Engineer: This site on a bacterial DUF3833 domain-containing protein mixes greasy strand residues with charged side chains and an aromatic loop. How does a 63-residue helical minibinder cover the grease while accommodating the charges?

The target sequence is MNRLKNLILLGAVMVLSACTSPSLSHYDNTTPTLDIKEYFDGPIQAWGVVQDWRGNVTRKFDIEMVGSWDGDTGTLEEDFVYDNGKTQRRVWNITKISDKDYEGTASDIKGKARGQTNGNAVQWQYQMNLEVDGKTYLVTFDDWMFAMKDGVLINRSYIKKFGITVAELTIFMKKK

The starting binder is MTREEALEKAKEAMIEFLQRQGAPDFTEESLEKYSDEYILDFAASINIAMPEEAKLFAKYANQ

The predicted pose of the binder on its target:
Amino acid sequence: MNRLKNLILLGAVMVLSACTSPSLSHYDNTTPTLDIKEYFDGPIQAWGVVQDWRGNVTRKFDIEMVGSWDGDTGTLEEDFVYDNGKTQRRVWNITKISDKDYEGTASDIKGKARGQTNGNAVQWQYQMNLEVDGKTYLVTFDDWMFAMKDGVLINRSYIKKFGITVAELTIFMKKK
Amino acid sequence: MTREEALEKAKEAMIEFLQRQGAPDFTEESLEKYSDEYILDFAASINIAMPEEAKLFAKYANQ
């Protein structure tokens, strides 16, 4: 009862926020063309920030990434170093489903990630259970990646709860 | 920090967040419909980018 009532109230707020969501079709014919299998092959260096919902940077990190592919199946190894000294390793298992469609899994992801490409853009979306003091909070990551010149890729992640953005990541990537 | 202090901070966070999301009429009176535990959980979930603050709210949402 209380949970359904609360979902309805949050749904009203979520509708207001959701009207501003970006669309992948906007990037028709944009260049340089971004393909996940092509870009995430070999070593990549990245740097990122996390912003809270007030817009303040609350975390900085860097990532050493290595992608490798066997046909349409690949792995992307990610080694994070955070500005508080903590480290994290993630391994994506990625499958190219079609020319523009990808799926992926990782140990910290709920279910499968779904990826789509168009022009210079990629949308990569997944759910993650975040543990905070022994309690689990399910969030959605809505990652938008844009190819730039010279092997540079800009990633803008929107972390959502109830369809509302609660945090943002900005990640600059460069192929080594 | 006491539970009551954490709850007051959680209320402030929830009000500010929702006002920024386009609900300017959301006030402390609006919170009367929600349990303390719900308010603390909401505040934890919107503060995932501020893990020390989120931990405080999550701690008291279980108590």

Analyst: We can compare each mutant with the parent sequence, the leading design at that point. Every structure, gain, loss and tie here is computed rather than measured.

Engineer: Is the Glu16Trp, Tyr34Asp, Ala44Trp, Lys59Val mutant a stronger binder than the parent?

Analyst: No, it is predicted to be far weaker, with no reliable placement on the target. It removes helix 1's salt bridge from Glu16 to target Arg54 and adds bulk where Ala44 meets target Tyr137. Either could matter.

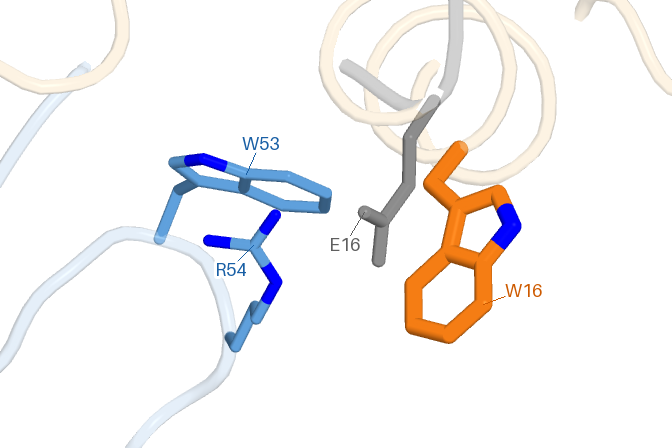
Glu16Trp beside target Trp53 and Arg54, with the old side chain gray, the new orange and the target blue. Here and below, any dashes link polar atoms that lie close in one sampled model; a bond that most other predictions lack is treated as absent in the text.

Engineer: Should I order Arg20Ala, Gln21Arg, Lys55Leu, Ala61Gly? Does it bind better or worse?

Analyst: Worse; predicted binding drops. Arg21 gains hydrogen bonds to the target backbone, but Ala20 only grazes target Trp53, and binder Asp41 loses its hydrogen bond to target Tyr137. New bonds evidently guarantee no gain.

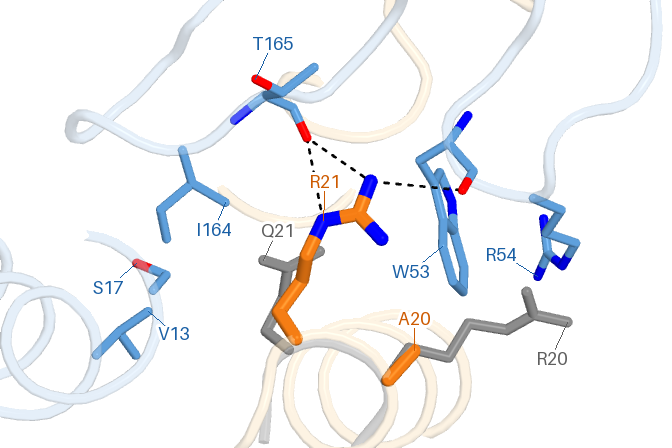
Gln21Arg and Arg20Ala near target Trp53, Arg54, Ile164 and Thr165.

Engineer: Does Arg20Met help or hurt?

Analyst: Neither, by prediction. Methionine lets go of target Arg54 but still lies against Trp53, suggesting that arginine's charge is dispensable here.

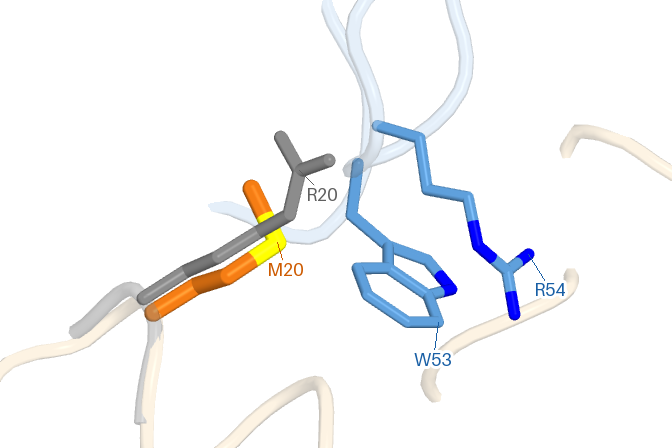
Arg20Met beside target Trp53 and Arg54.

Engineer: In what direction would Ala13Leu, Arg20Thr, Ala49Met and Lys59Ser move binding?

Analyst: Predicted binding stays put. In the loop after helix 3, Met49 reaches target Phe141 and Ala167 but gives up a backbone hydrogen bond to Thr58, while binder Thr20 hardly meets Trp53. Gains and losses may cancel.

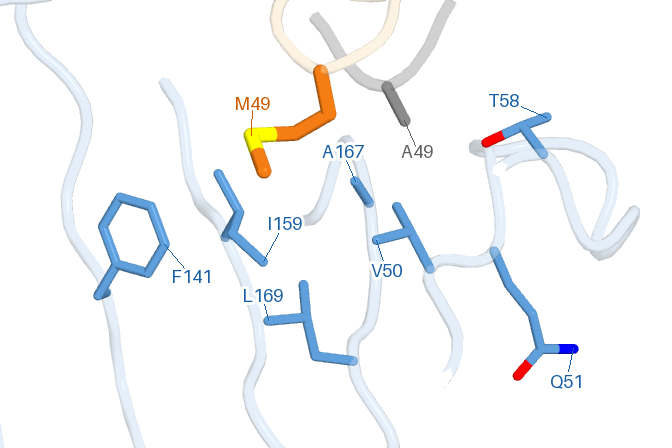
Ala49Met among target Thr58, Phe141 and Ala167.

Engineer: Could Phe42Tyr, Ala49Ser and Pro51Lys cost the binder some grip?

Analyst: Yes, the modelled grip loosens. Tyr42 adds contact with target Phe162, but Ser49 loses the bond to target Thr58, and Lys51 merely brushes target Val132.

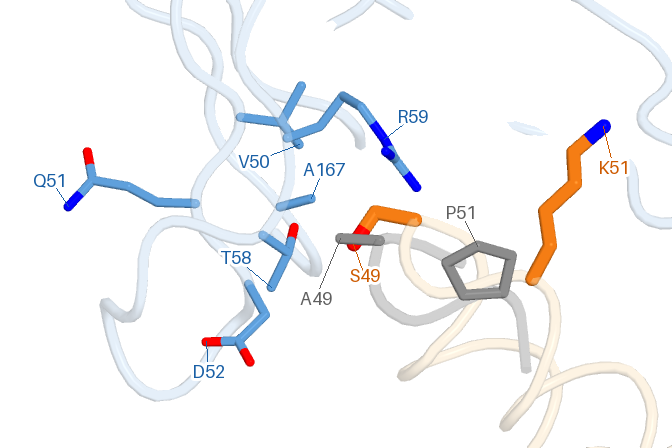
Ala49Ser and Pro51Lys near target Asp52, Thr58 and Arg59.

Engineer: Is Ala58Val worth pursuing?

Analyst: Yes, it is predicted to bind better. On helix 4, valine keeps alanine's contacts with target Val132 and Tyr137 and also reaches Lys135. Its extra methyl groups probably fill spare hydrophobic space, outweighing the loss of binder Ala49's bond to target Thr58. This becomes the parent sequence.

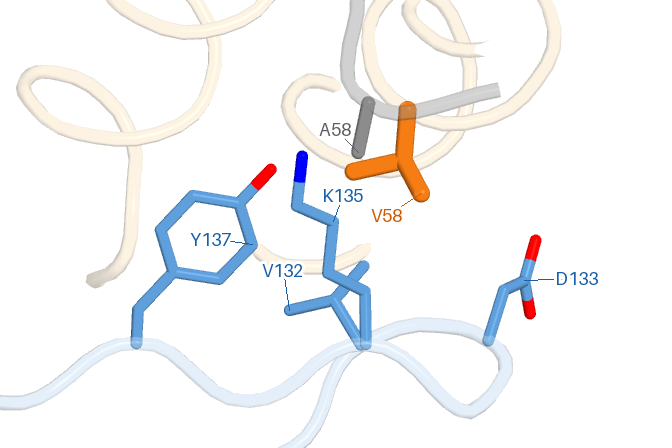
Ala58Val beside target Val132, Lys135 and Tyr137.

Engineer: Is the Phe17Asp, Arg20Gln, Ile46Tyr, Val58Trp mutant stronger?

Analyst: No, far weaker in the prediction, and its binding position is uncertain. In the parent, Phe17 and Ile46 both cover target Trp53 and Val166. Putting charge there while enlarging positions 46 and 58 plausibly spoils the fit.

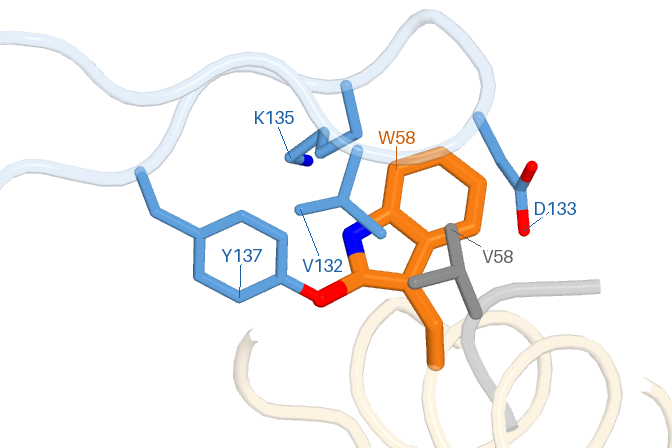
Val58Trp with target Val132, Lys135 and Tyr137.

Engineer: Would an order of Ser45Ala, Met50Asn, Lys55Glu, Ala61Ile bind better or worse?

Analyst: Better; computed binding improves. Ile61, on helix 4, rests against target Lys135, which alanine scarcely reached. Ala45 keeps target Tyr137 without a hydroxyl to bury, Asn50 retains target Thr58, and Glu55 stays by target Asp133. The bond from binder Ala49 to Thr58 also returns. The credit cannot be divided, and all four enter the parent sequence.

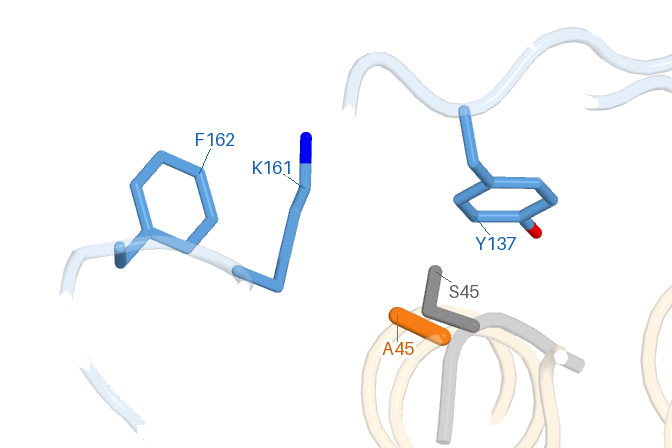
Ser45Ala near target Tyr137, Lys161 and Phe162.

Engineer: Do Ser35Thr, Ala49Gly and Pro51Met help or hurt?

Analyst: They are predicted to help, and all three carry forward. Met51 leans on target Val132, which proline only skimmed. Gly49 keeps the bond to target Thr58, and binder Ile48 shifts from target Tyr137 onto Ile159 and Val166. Glycine's flexibility may let the loop settle, though that is untested alone. Thr35 makes no lasting contact.

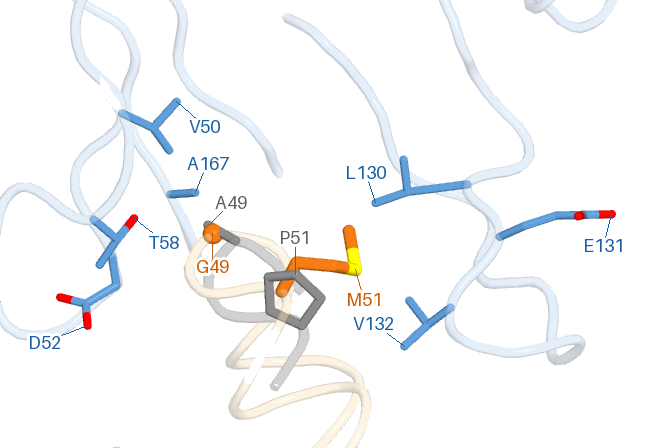
Ala49Gly and Pro51Met near target Thr58, Leu130 and Val132.

Engineer: Which way would Ala6Val, Tyr38Glu and Glu53Leu move binding?

Analyst: Downward, in the model. None of the original residues holds the target steadily, but Glu38 now meets target Arg3 and Leu7, and the binder shifts. Its Phe17 leaves target Val166, and its Asp41 loses the salt bridge to target Lys135.

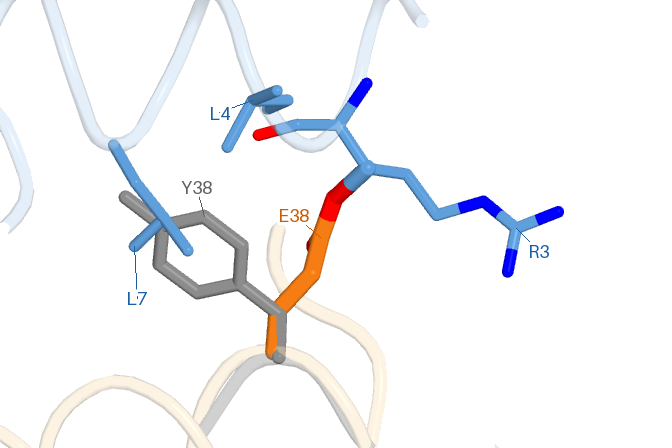
Tyr38Glu near target Arg3 and Leu7, with the old binder overlaid on the new pose.

Engineer: Could Ala44Trp alone cost some grip?

Analyst: Yes, the predicted grip loosens greatly. This helix 3 tryptophan touches target Val132 as well as Tyr137, but binder Asp41 loses its bonds to target Lys135 and Tyr137. The ring seems too large for the space, which may also help explain the first mutant.

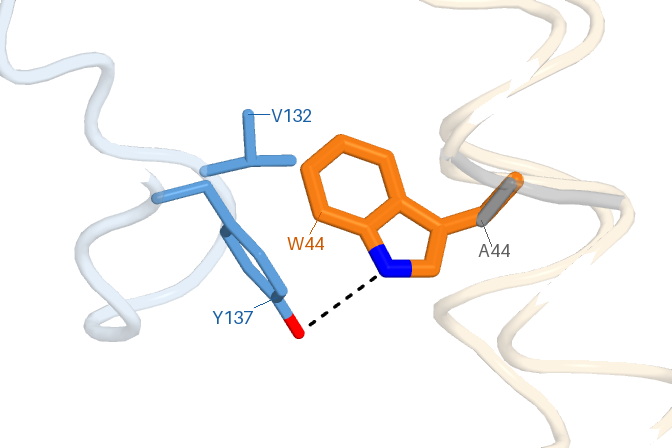
Ala44Trp beside target Val132 and Tyr137, with the old binder overlaid.

Engineer: Is Asn50Glu worth pursuing?

Analyst: No, it is expected to bind worse. Glutamate keeps the loop's contact with target Thr58 but brings a negative charge close to target Asp52. Repulsion is the likely cost.

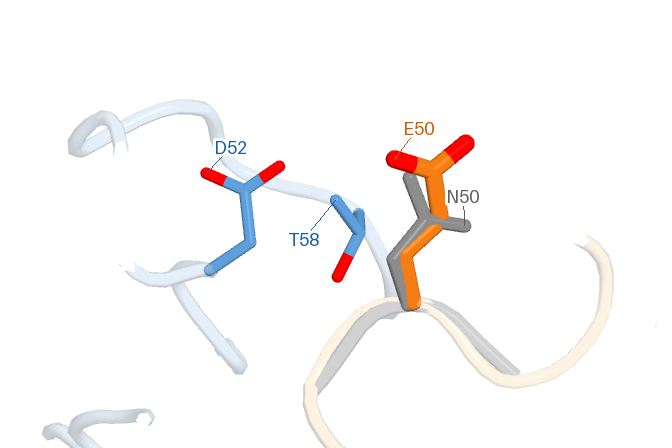
Asn50Glu beside target Asp52 and Thr58, with the old binder overlaid.

Engineer: Is the Glu32Lys, Tyr38Glu, Glu53Leu mutant stronger?

Analyst: No, it is predicted to be weaker. Glu38 gains a hydrogen bond to target Asn6, but binder Phe17 and Gln21 again leave target Val166 and Ile164. Tyr38Glu and Glu53Leu have only appeared together, so either could be responsible.

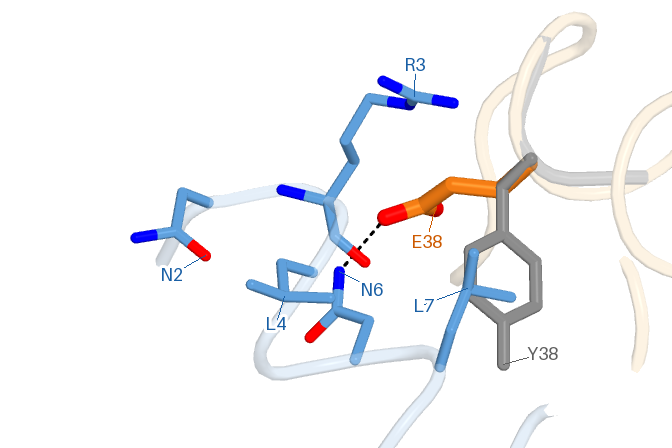
Tyr38Glu near target Arg3, Asn6 and Leu7, with the old binder overlaid.

Engineer: If I order Glu16Met, Gln21Ile, Gly49Ser, Glu55Asp, is binding better or worse?

Analyst: Worse, as modelled. Although Ile21 adds target Val13, Met16 cannot form the salt bridge to target Arg54, Ser49 loses the bond to target Thr58, and Asp55 puts like charge beside target Asp133. Binder Ile48 also slips off target Ile159 and Val166.

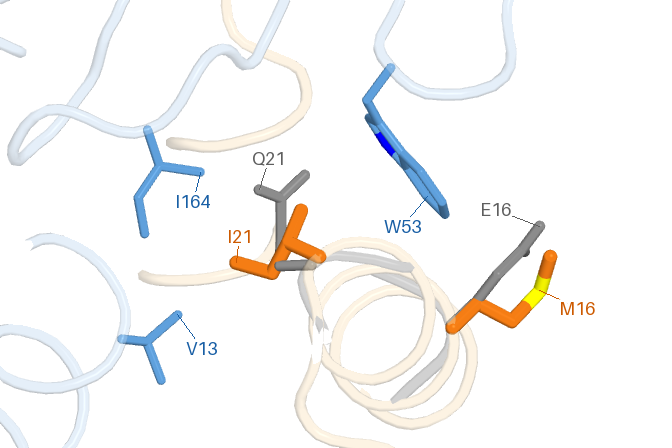
Gln21Ile and Glu16Met near target Val13, Trp53 and Ile164, with the old binder overlaid.

Engineer: Do Ala13Ile, Glu16Gln, Ala54Gln and Val58Ala help or hurt?

Analyst: They hurt badly in the prediction. Ala58 reverses an earlier gain and hardly reaches target Val132 or Tyr137, while binder Met51 also leaves Val132. Gln16 gives up the salt bridge to target Arg54. Ile13's closer contact with target Trp53 does not compensate.

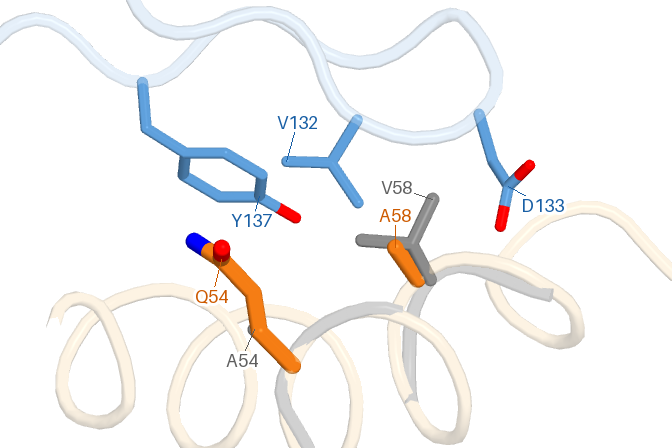
Val58Ala and Ala54Gln near target Val132, Asp133 and Tyr137, with the old binder overlaid.

Engineer: In what direction would Phe42Tyr alone move binding?

Analyst: No direction; predicted binding holds. Phenylalanine has no persistent contact in this parent, whereas tyrosine hydrogen-bonds to target Val13's backbone and touches Phe162. The contacts don't explain why this brings no gain.

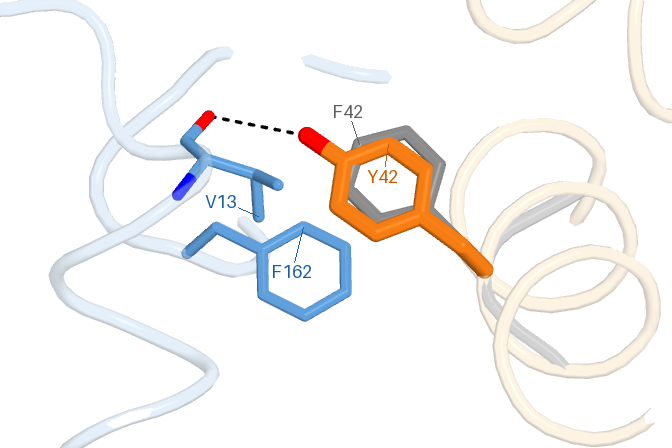
Phe42Tyr beside target Val13 and Phe162, with the old binder overlaid.

Engineer: Could Ala45Gly, Ile46Leu and Val58Ile weaken the grip?

Analyst: Yes, the computed grip loosens. Ile58 keeps valine's partners, but Leu46 loses target Val166 and Gly45 largely withdraws from target Tyr137. Glycine may also destabilize helix 3.

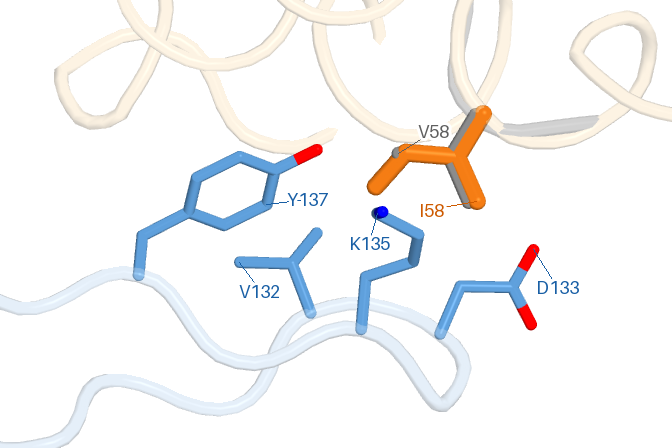
Val58Ile beside target Val132, Lys135 and Tyr137, with the old binder overlaid.

Engineer: Is Lys33Glu worth pursuing?

Analyst: Not for binding, which is predicted to be unchanged. This helix 2 position goes from no regular contact to grazing target Asn2, so its charge probably matters little.

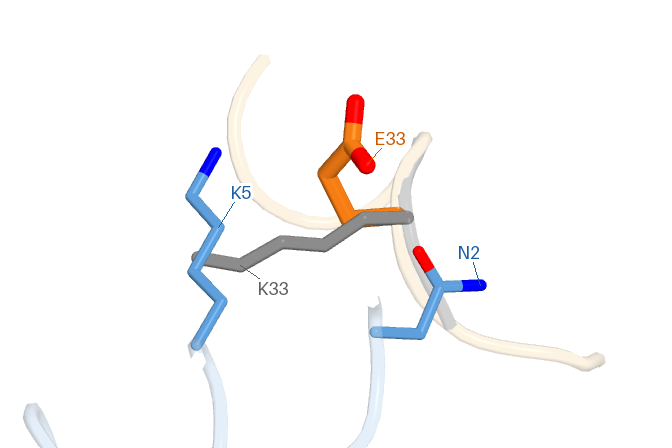
Lys33Glu near target Asn2 and Lys5, with the old binder overlaid.

Engineer: Is the Glu16Ala, Gly49Leu, Glu52Gln, Glu55His mutant stronger?

Analyst: No, weaker by prediction. His55 hydrogen-bonds to target Asp133, but Ala16 and Gln52 forfeit salt bridges to target Arg54 and Arg59. Leu49 trades the bond to target Thr58 for contact with Ile159 and Ala167, apparently displacing binder Ile48.

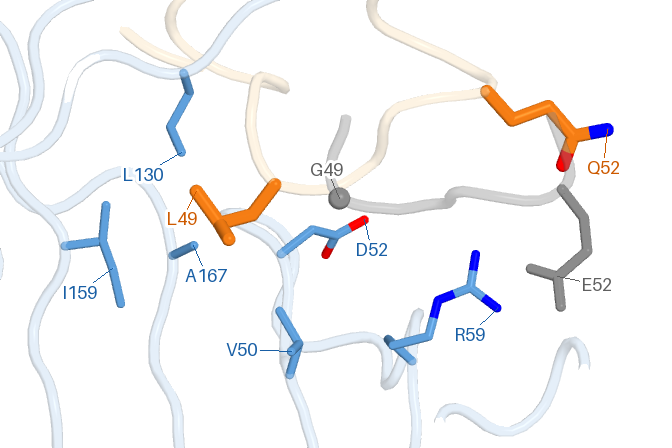
Gly49Leu and Glu52Gln near target Arg59, Ile159 and Ala167.

Engineer: Which design leads overall?

Analyst: The one combining Ser35Thr, Ser45Ala, Ala49Gly, Met50Asn, Pro51Met, Lys55Glu, Ala58Val and Ala61Ile. It is predicted to bind far better than the start, with a confidently modelled interface.

Its sequence is MTREEALEKAKEAMIEFLQRQGAPDFTEESLEKYTDEYILDFAAAINIGNMEEAELFVKYINQ

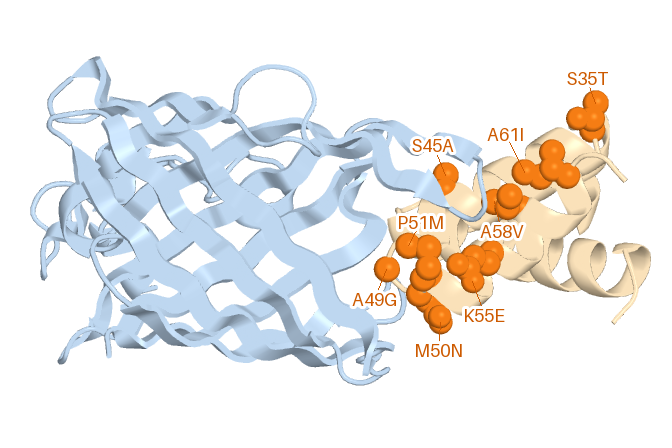
The final complex, with the target pale blue, the binder pale orange and the changed side chains as orange spheres.

Engineer: What does this target want from a binder?

Analyst: The predictions favor closely fitted hydrophobic side chains. Binder Phe17 and Ile46 cover target Trp53 and Val166, while Ile48 sits on target Leu130, Ile159 and Val166. On helix 4, Met51, Val58 and Ile61 cover the surface formed by target Val132, Lys135 and Tyr137, with valine at 58 the only gain shown in isolation. Alanines at 44 and 45 suit the close approach to Tyr137.

Around these, the favored design pairs binder Glu16, Asp41 and Glu52 with target Arg54, Lys135 and Arg59, respectively, and bonds Gly49's backbone to target Thr58. Binder positions 20, 33 and 42 tolerate the single substitutions tried.

The predictions argue most clearly against a bulky ring at binder position 44 and a negative charge at 50. Grouped substitutions also suggest avoiding charge at 17, the loss of those salt bridges, and new contacts that pull the binder off its hydrophobic patches.